The target is a Dabb family protein.

Target sequence: MVIFNLPYQEGSVEARTFLEDGTRILTAIPVVRNFQAFKQVSKKNDFQYGFSMVFANQDDYDIYNQHPDHVAFVQERWLKEVTDFLEIDLNRHH

Starting nanobody (VHH), numbered sequentially along the chain: QVQLQESGGGLVQAGGSLRLSCAASGRTGSLYSIGWFRQAPGKEREFVAAIDWFIVGTNYADSVKGRFTISRDNAKNTVYLQMNSLKPEDTAVYYCAATNKLLTLERVKYWGQGTQVTVSS

Computed backbone of the complex, before any changes:
Amino acid sequence: MVIFNLPYQEGSVEARTFLEDGTRILTAIPVVRNFQAFKQVSKKNDFQYGFSMVFANQDDYDIYNQHPDHVAFVQERWLKEVTDFLEIDLNRHH
Amino acid sequence: QVQLQESGGGLVQAGGSLRLSCAASGRTGSLYSIGWFRQAPGKEREFVAAIDWFIVGTNYADSVKGRFTISRDNAKNTVYLQMNSLKPEDTAVYYCAATNKLLTLERVKYWGQGTQVTVSS
């Protein structure tokens, strides 16, 4: 999971386009499961949005991380548009 | 906040090798890249190498390509700089650096304390 900010006004075309493009590109990567985009709504932090996805194991996460489409999305969109982020990686407690 | 701790500097003869380490601690999930700058006496800090923390990728200054290799150990939150075929011109204080962007001098958010590398002829 990653929570992040964009430089665009909330609800703008630019913000919606980024979220839709991220969803389309990252969902198409075969090892990515249950991709979801969110508004972050807690008043206890300043992040605006979140992407969530699930991997079967660490090897699948490593495949995702190296995948050309993920790398391209980060280089061409993420680095240019995302102003701040925090990656949060979780395992099931039980 | 992120803390960076360098180690592995020292004195080596030209043609020799050293490996620098940078241990990262704190909120490292906010980092995009970690890497190395160096500063020779009387010079500005200059970029040496970077490894992407968020994705996979490496980048090198032209002066070190083919001689230096940057790598990471995710289990230890540690970045390594393997320096081979060292030259007297590589003599400098080497600084670990980290940021939430592409690693450039202007975009560095966190600096280590520096480690001295001295290459004798």

All structures and binding outcomes described here are computed rather than measured.

## Candidate 1

Applied together, G29A, S30Y and F54L are predicted to be detrimental to binding. In the starting binder, G29 forms a backbone hydrogen bond with target strand residue E87, while F54 lies against target V74, W78, F85 and E87. The variant has no reliable pose. Alanine may disturb the backbone pairing and leucine may cover less surface, but the three mutations cannot be separated.

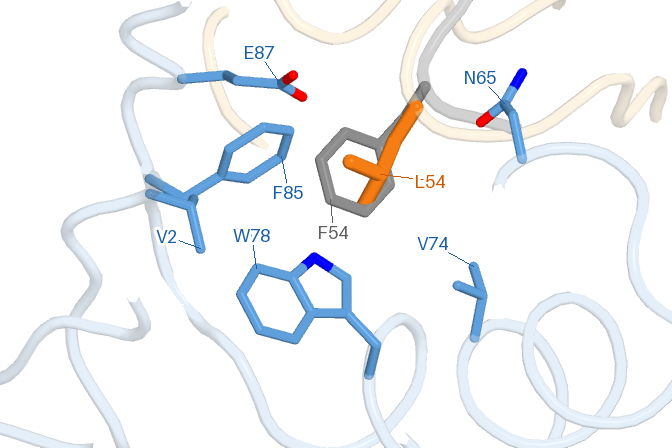
F54L, with the old side chain in gray, the new one in orange, and target V2, N65, V74, W78, F85 and E87 in blue. Here and below, any dashes link polar atoms that lie close in one sampled model; the text counts only contacts that most of the models share.

## Candidate 2

Following S30Y, I55L and N100Y, the complex shows impaired predicted binding. Binder I55 originally rests on helical target residues H70, V71 and V74, whereas binder S30 and N100 only graze the target strand. The new contacts are uncertain; bulky tyrosines could crowd the strand, or leucine's different branching could suit the helix less well.

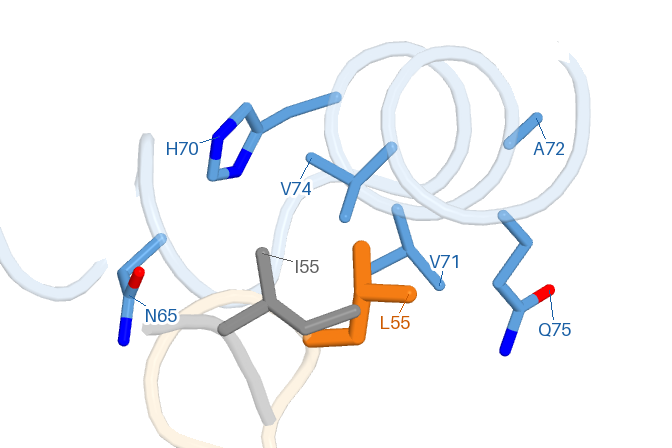
I55L, overlaid on the earlier pose, with target H70, V71 and V74.

## Candidate 3

Carrying S30T, the binder is expected to attach about as firmly as before. In CDR1, threonine's extra methyl group turns a glancing contact into packing against target L86. Binder N100 also gains a hydrogen bond to the target T83 backbone, but binder F54 loses contact with target V74. These changes may offset one another, and the mutation is not kept.

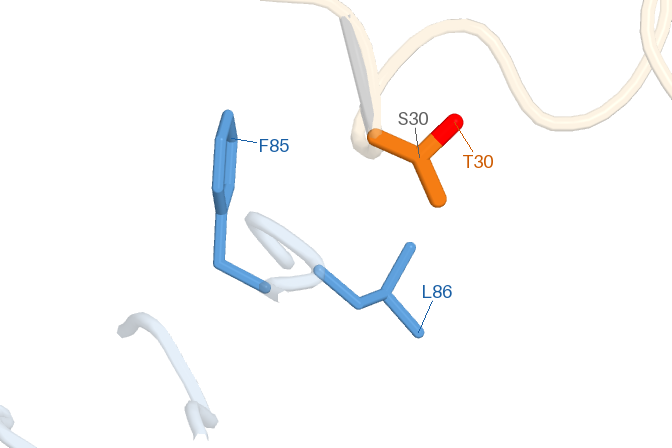
S30T beside target F85 and L86.

## Candidate 4

Y32R is predicted to harm binding. Y32 in CDR1 sits against target V74, L79 and F85, a hydrophobic patch spanning helix and strand. Arginine cannot be placed with confidence, but its charged group is probably a poor substitute for an aromatic ring on this surface.

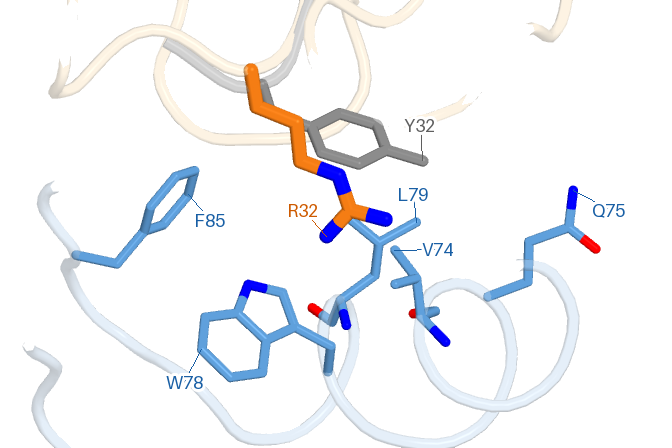
Y32R, overlaid on the earlier pose, with target V74, L79 and F85.

## Candidate 5

After G29S, F54M and V56D, modelled binding is impaired. These mutations alter the glycine paired with target E87, the ring against target W78 and F85, and the valine against target N65 and Q66. With no dependable pose, the loss cannot be assigned to any one of them from this candidate alone.

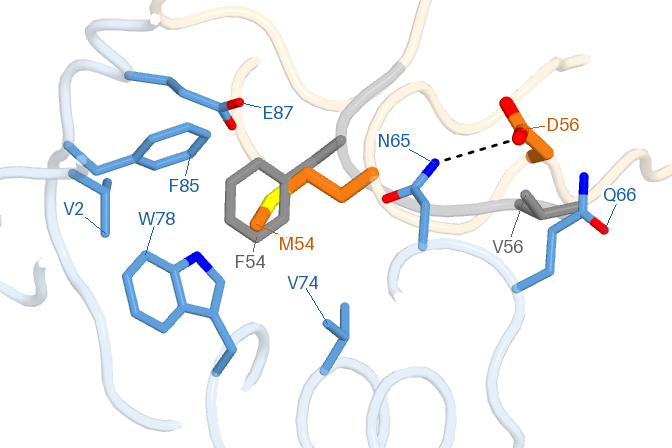
F54M and V56D with target N65, Q66, V74, W78 and F85.

## Candidate 6

With L31P, I55V and N100S, the binder is expected to attach less firmly. Binder L31 and N100 only brush the target around F85, while binder I55 packs against the helix. The resulting geometry is unresolved, although proline could distort CDR1 and the shorter valine could reach the helix less well.

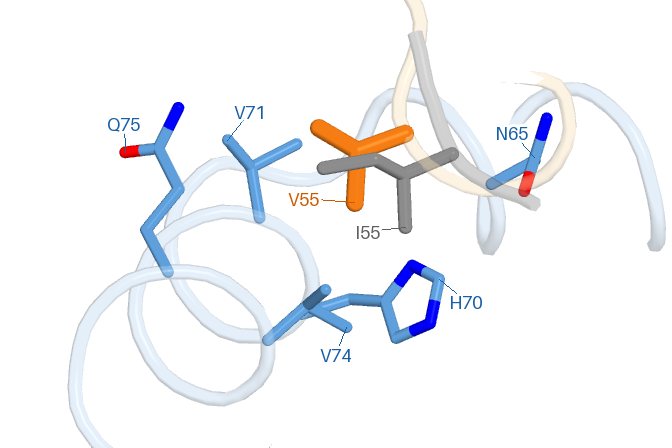
I55V, overlaid on the earlier pose, with target H70, V71 and V74.

## Candidate 7

Applied alone, L31Y is predicted to be detrimental. The original leucine makes only marginal contact with target F85, and the variant's placement is uncertain, so the contacts do not explain the loss.

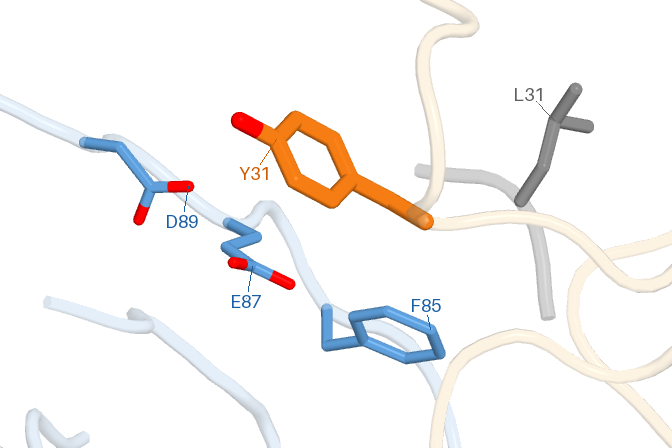
L31Y, overlaid on the earlier pose, with target F85, E87 and D89.

## Candidate 8

Following Y32I, the complex shows weaker computed binding. No reliable arrangement replaces the tyrosine's packing against target V74, L79 and F85. Isoleucine is nonpolar but shorter and branched, which suggests that hydrophobicity alone does not satisfy this patch.

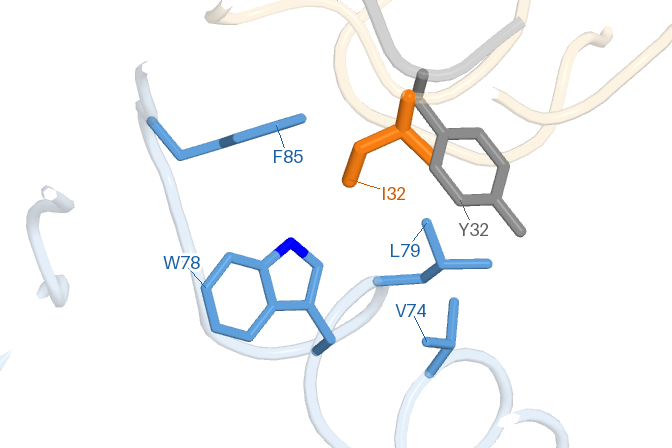
Y32I with target V74, W78, L79 and F85.

## Candidate 9

Carrying Y32W, the binder is predicted to hold the target less firmly. Tryptophan remains aromatic, but its fused rings may be too large for the space tyrosine occupies beside target V74, L79 and F85. Its own contacts are undetermined.

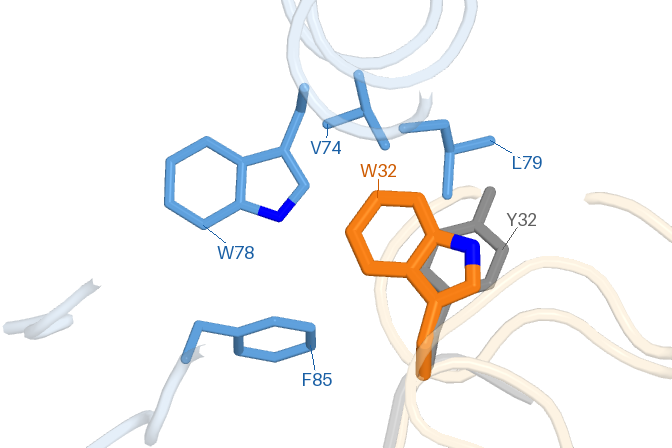
Y32W, overlaid on the earlier pose, with target V74, W78, L79 and F85.

## Candidate 10

Y32F is predicted to be roughly neutral for binding. Phenylalanine retains tyrosine's ring without the hydroxyl, suggesting that the ring is what matters against target V74, L79 and F85. This reading is tentative because the variant's pose is uncertain. The starting design remains the current lead.

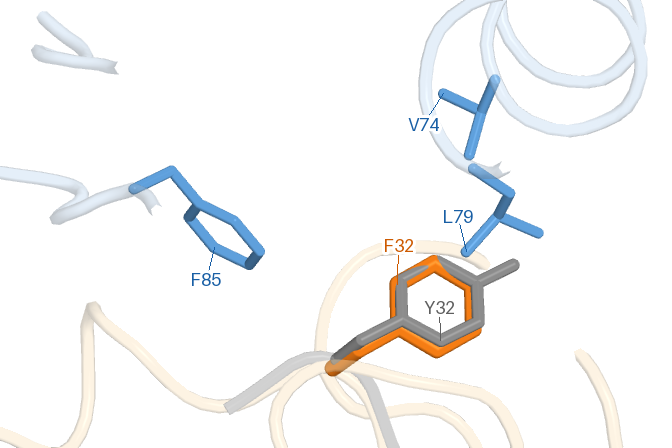
Y32F with target V74, L79 and F85.

## Candidate 11

After S30D, L31I and L102Q, predicted binding declines. Binder S30 and L31 lie at the edge of the interface near target F85, and L102 in CDR3 packs against target L79. No clear pose emerges. Polar glutamine could weaken that leucine pairing, though either CDR1 mutation may also contribute.

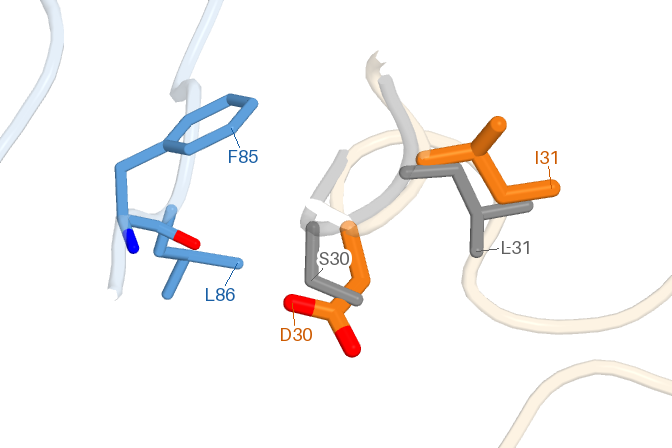
S30D and L31I beside target F85 and L86.

## Candidate 12

Carrying W53L, the binder is expected to attach more firmly, and this candidate becomes the current lead. Neither side chain at this CDR2 position contacts the target steadily, and neighboring binder F54 loses its packing against target V74. The contacts therefore do not explain the gain, which may arise indirectly through the shape of the loop.

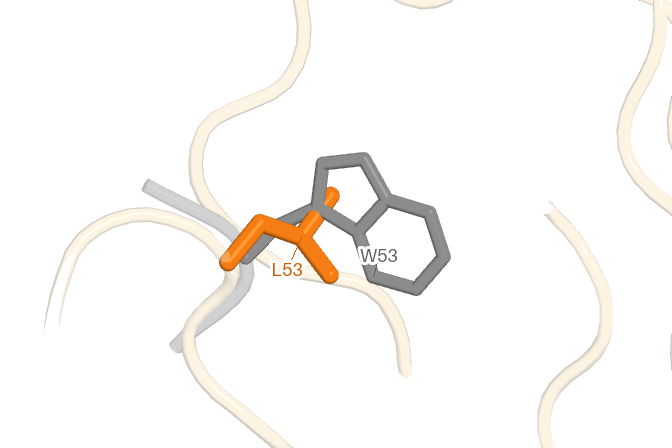
W53L, with no target residue close enough to be drawn.

## Candidate 13

Applied to the current lead, R27Q, Y32D and V56A are predicted to be strongly detrimental. In that lead, R27 packs against target L86, and binder V56 against target Q66. The variant cannot be positioned reliably. Aspartate at binder position 32 would bring a charge to the hydrophobic patch, a plausible cost, but both other side chains are shortened too.

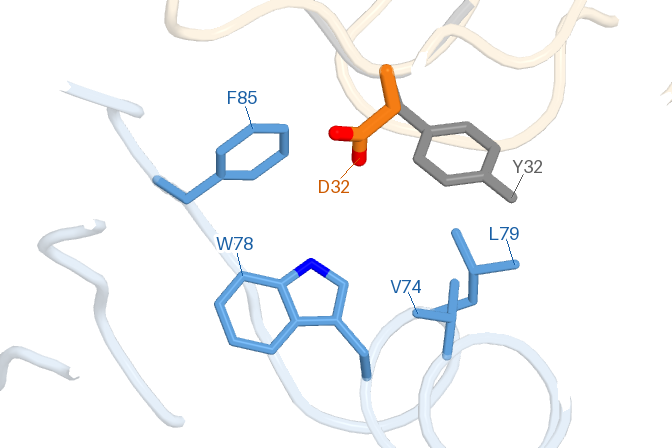
Y32D, overlaid on the earlier pose, with target V74, W78, L79 and F85.

## Candidate 14

Following R27Y, G29D and K101R, modelled binding is severely impaired. Beforehand, binder R27 and G29 engage target L86 and E87, and K101 in CDR3 hydrogen bonds to the backbone of target loop residue V82. The new contacts are unresolved. Replacing glycine could strain the backbone pairing, and arginine, though still positive, donates hydrogen bonds with a different geometry from lysine.

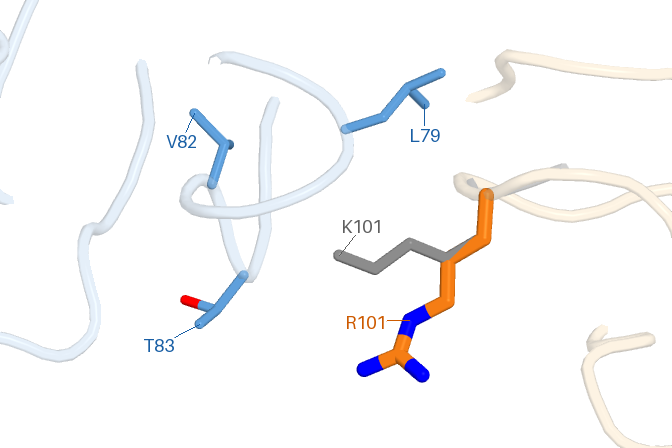
K101R, overlaid on the earlier pose, with target L79, V82 and T83.

## Candidate 15

With I55N, N100Y and K101D, the binder is expected to attach far less firmly. The lead's I55 rests on target V71 and V74, while its N100 and K101 hydrogen bond to the target backbone at T83 and V82, respectively. No trustworthy pose results, but each mutation could hurt: asparagine puts a polar group against valines, tyrosine adds bulk, and aspartate cannot replace lysine as a donor.

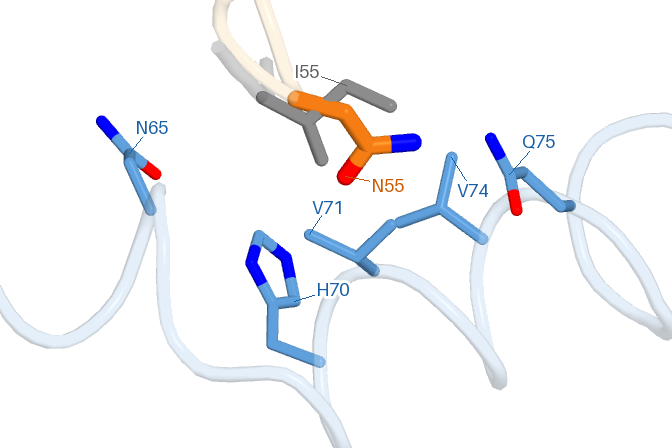
I55N, overlaid on the earlier pose, with target H70, V71 and V74.

## Candidate 16

On its own, G29S is predicted to be highly detrimental. The glycine bonds to target E87 through its backbone, and may need a conformation or a close approach that a side chain prevents. Although serine's placement is uncertain, this inference fits the losses in every candidate that replaces binder G29.

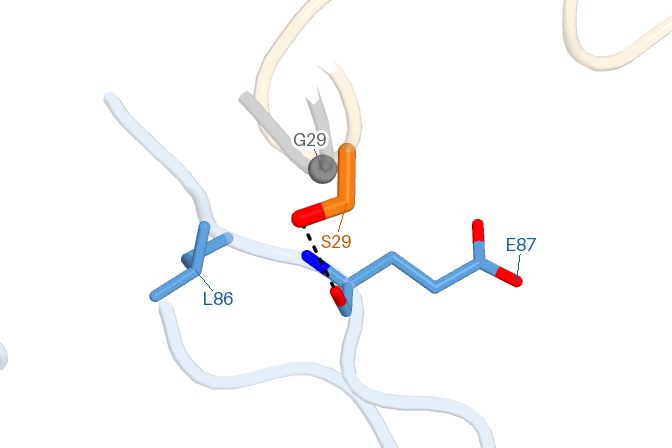
G29S beside target L86 and E87.

## Candidate 17

After Y32N, the complex shows much weaker computed binding. The variant has no well-defined pose, and a small polar amide probably cannot cover target V74, L79 and F85 as tyrosine does. Of the replacements tried at this position, only phenylalanine preserves predicted binding.

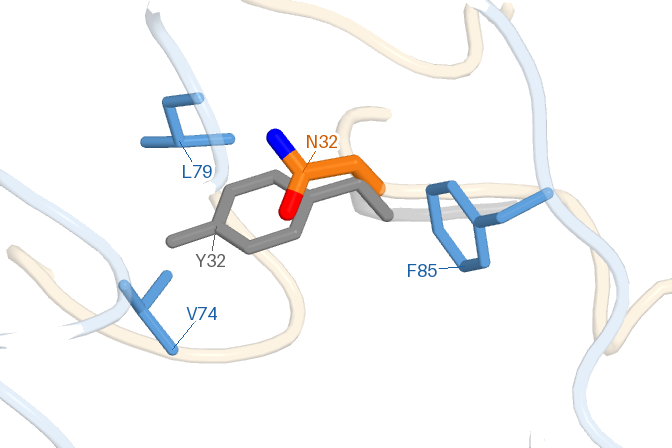
Y32N with target V74, L79 and F85.

## Candidate 18

Carrying F54M, the binder is predicted to attach far more firmly, and the mutation joins W53L in the current lead. Methionine keeps the packing against target W78 and F85 and restores contact with target V74. Its flexible, unbranched chain may follow this surface better than a rigid ring. The loss in candidate 5, which also contains F54M, may thus reflect G29S, although that candidate also lacks W53L.

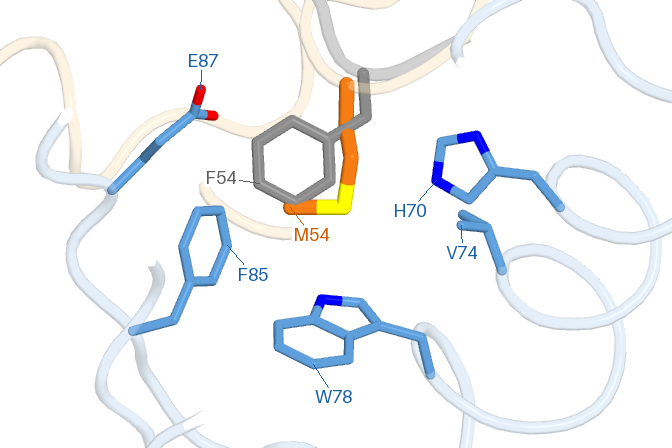
F54M with target H70, V74, W78, F85 and E87.

## Candidate 19

Applied together, D52E, V56D and T58I are predicted to benefit binding, and all three are kept. Binder E52 gains a faint contact with target L79, while binder position 58 has no steady contact before or after. Binder D56 still packs against target Q66, but loses valine's backbone hydrogen bond with target N65 and lies near the like charge of target D62. These contacts do not account for the gain, and no single mutation can be credited.

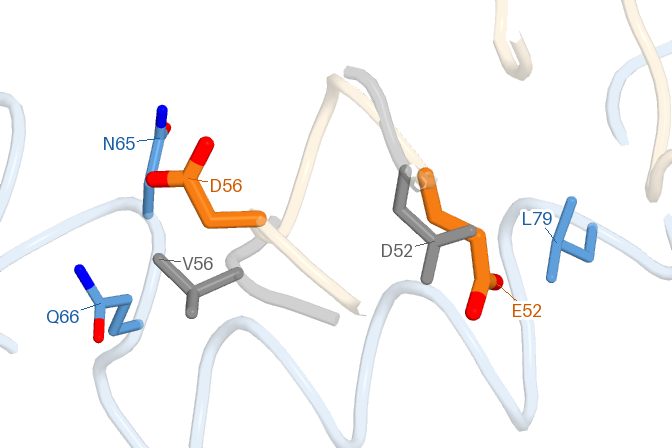
V56D and D52E with target N65, Q66 and L79.

## Final design

The best design overall carries D52E, W53L, F54M, V56D and T58I, all in CDR2. It is predicted to bind far better than the starting nanobody, and its interface is modelled with confidence.

Final sequence: QVQLQESGGGLVQAGGSLRLSCAASGRTGSLYSIGWFRQAPGKEREFVAAIELMIDGINYADSVKGRFTISRDNAKNTVYLQMNSLKPEDTAVYYCAATNKLLTLERVKYWGQGTQVTVSS

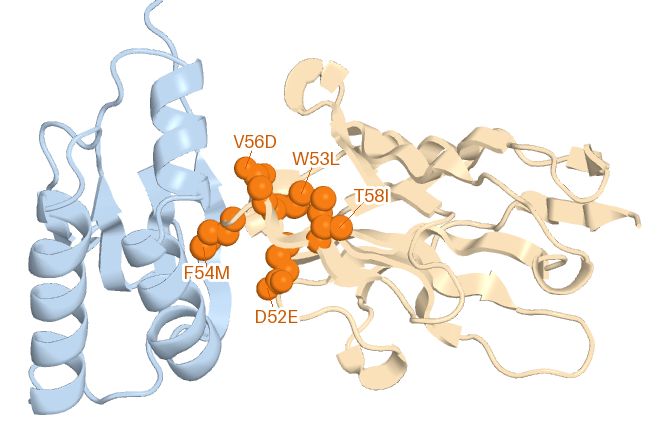
The final complex, with the target in pale blue, the binder in pale orange, and side chains that differ from the start as orange spheres.

## What the predictions favor

The predictions favor a binder that covers the hydrophobic surface of target V71, V74, W78, L79 and F85 with closely fitting side chains. Binder position 32 calls for tyrosine or phenylalanine; charged, small polar, branched and larger aromatic replacements all fare worse. At binder position 54, methionine is strongly preferred to phenylalanine, at least alongside L53. Binder I55 and L102 complete the nonpolar contact, though they are only ever replaced in combination with other mutations.

Along the target strand and adjoining loop, the predictions favor glycine at binder position 29 for backbone pairing with target E87. The best design also retains R27 against target L86 and K101 bonded to the target V82 backbone, with neither tested alone. Away from steady contact, leucine is preferred to tryptophan at binder position 53, while binder E52, D56 and I58 are supported only as a set. The clearest changes to avoid in the binder are tyrosine at position 31, any side chain at position 29, and loss of the single aromatic ring at position 32.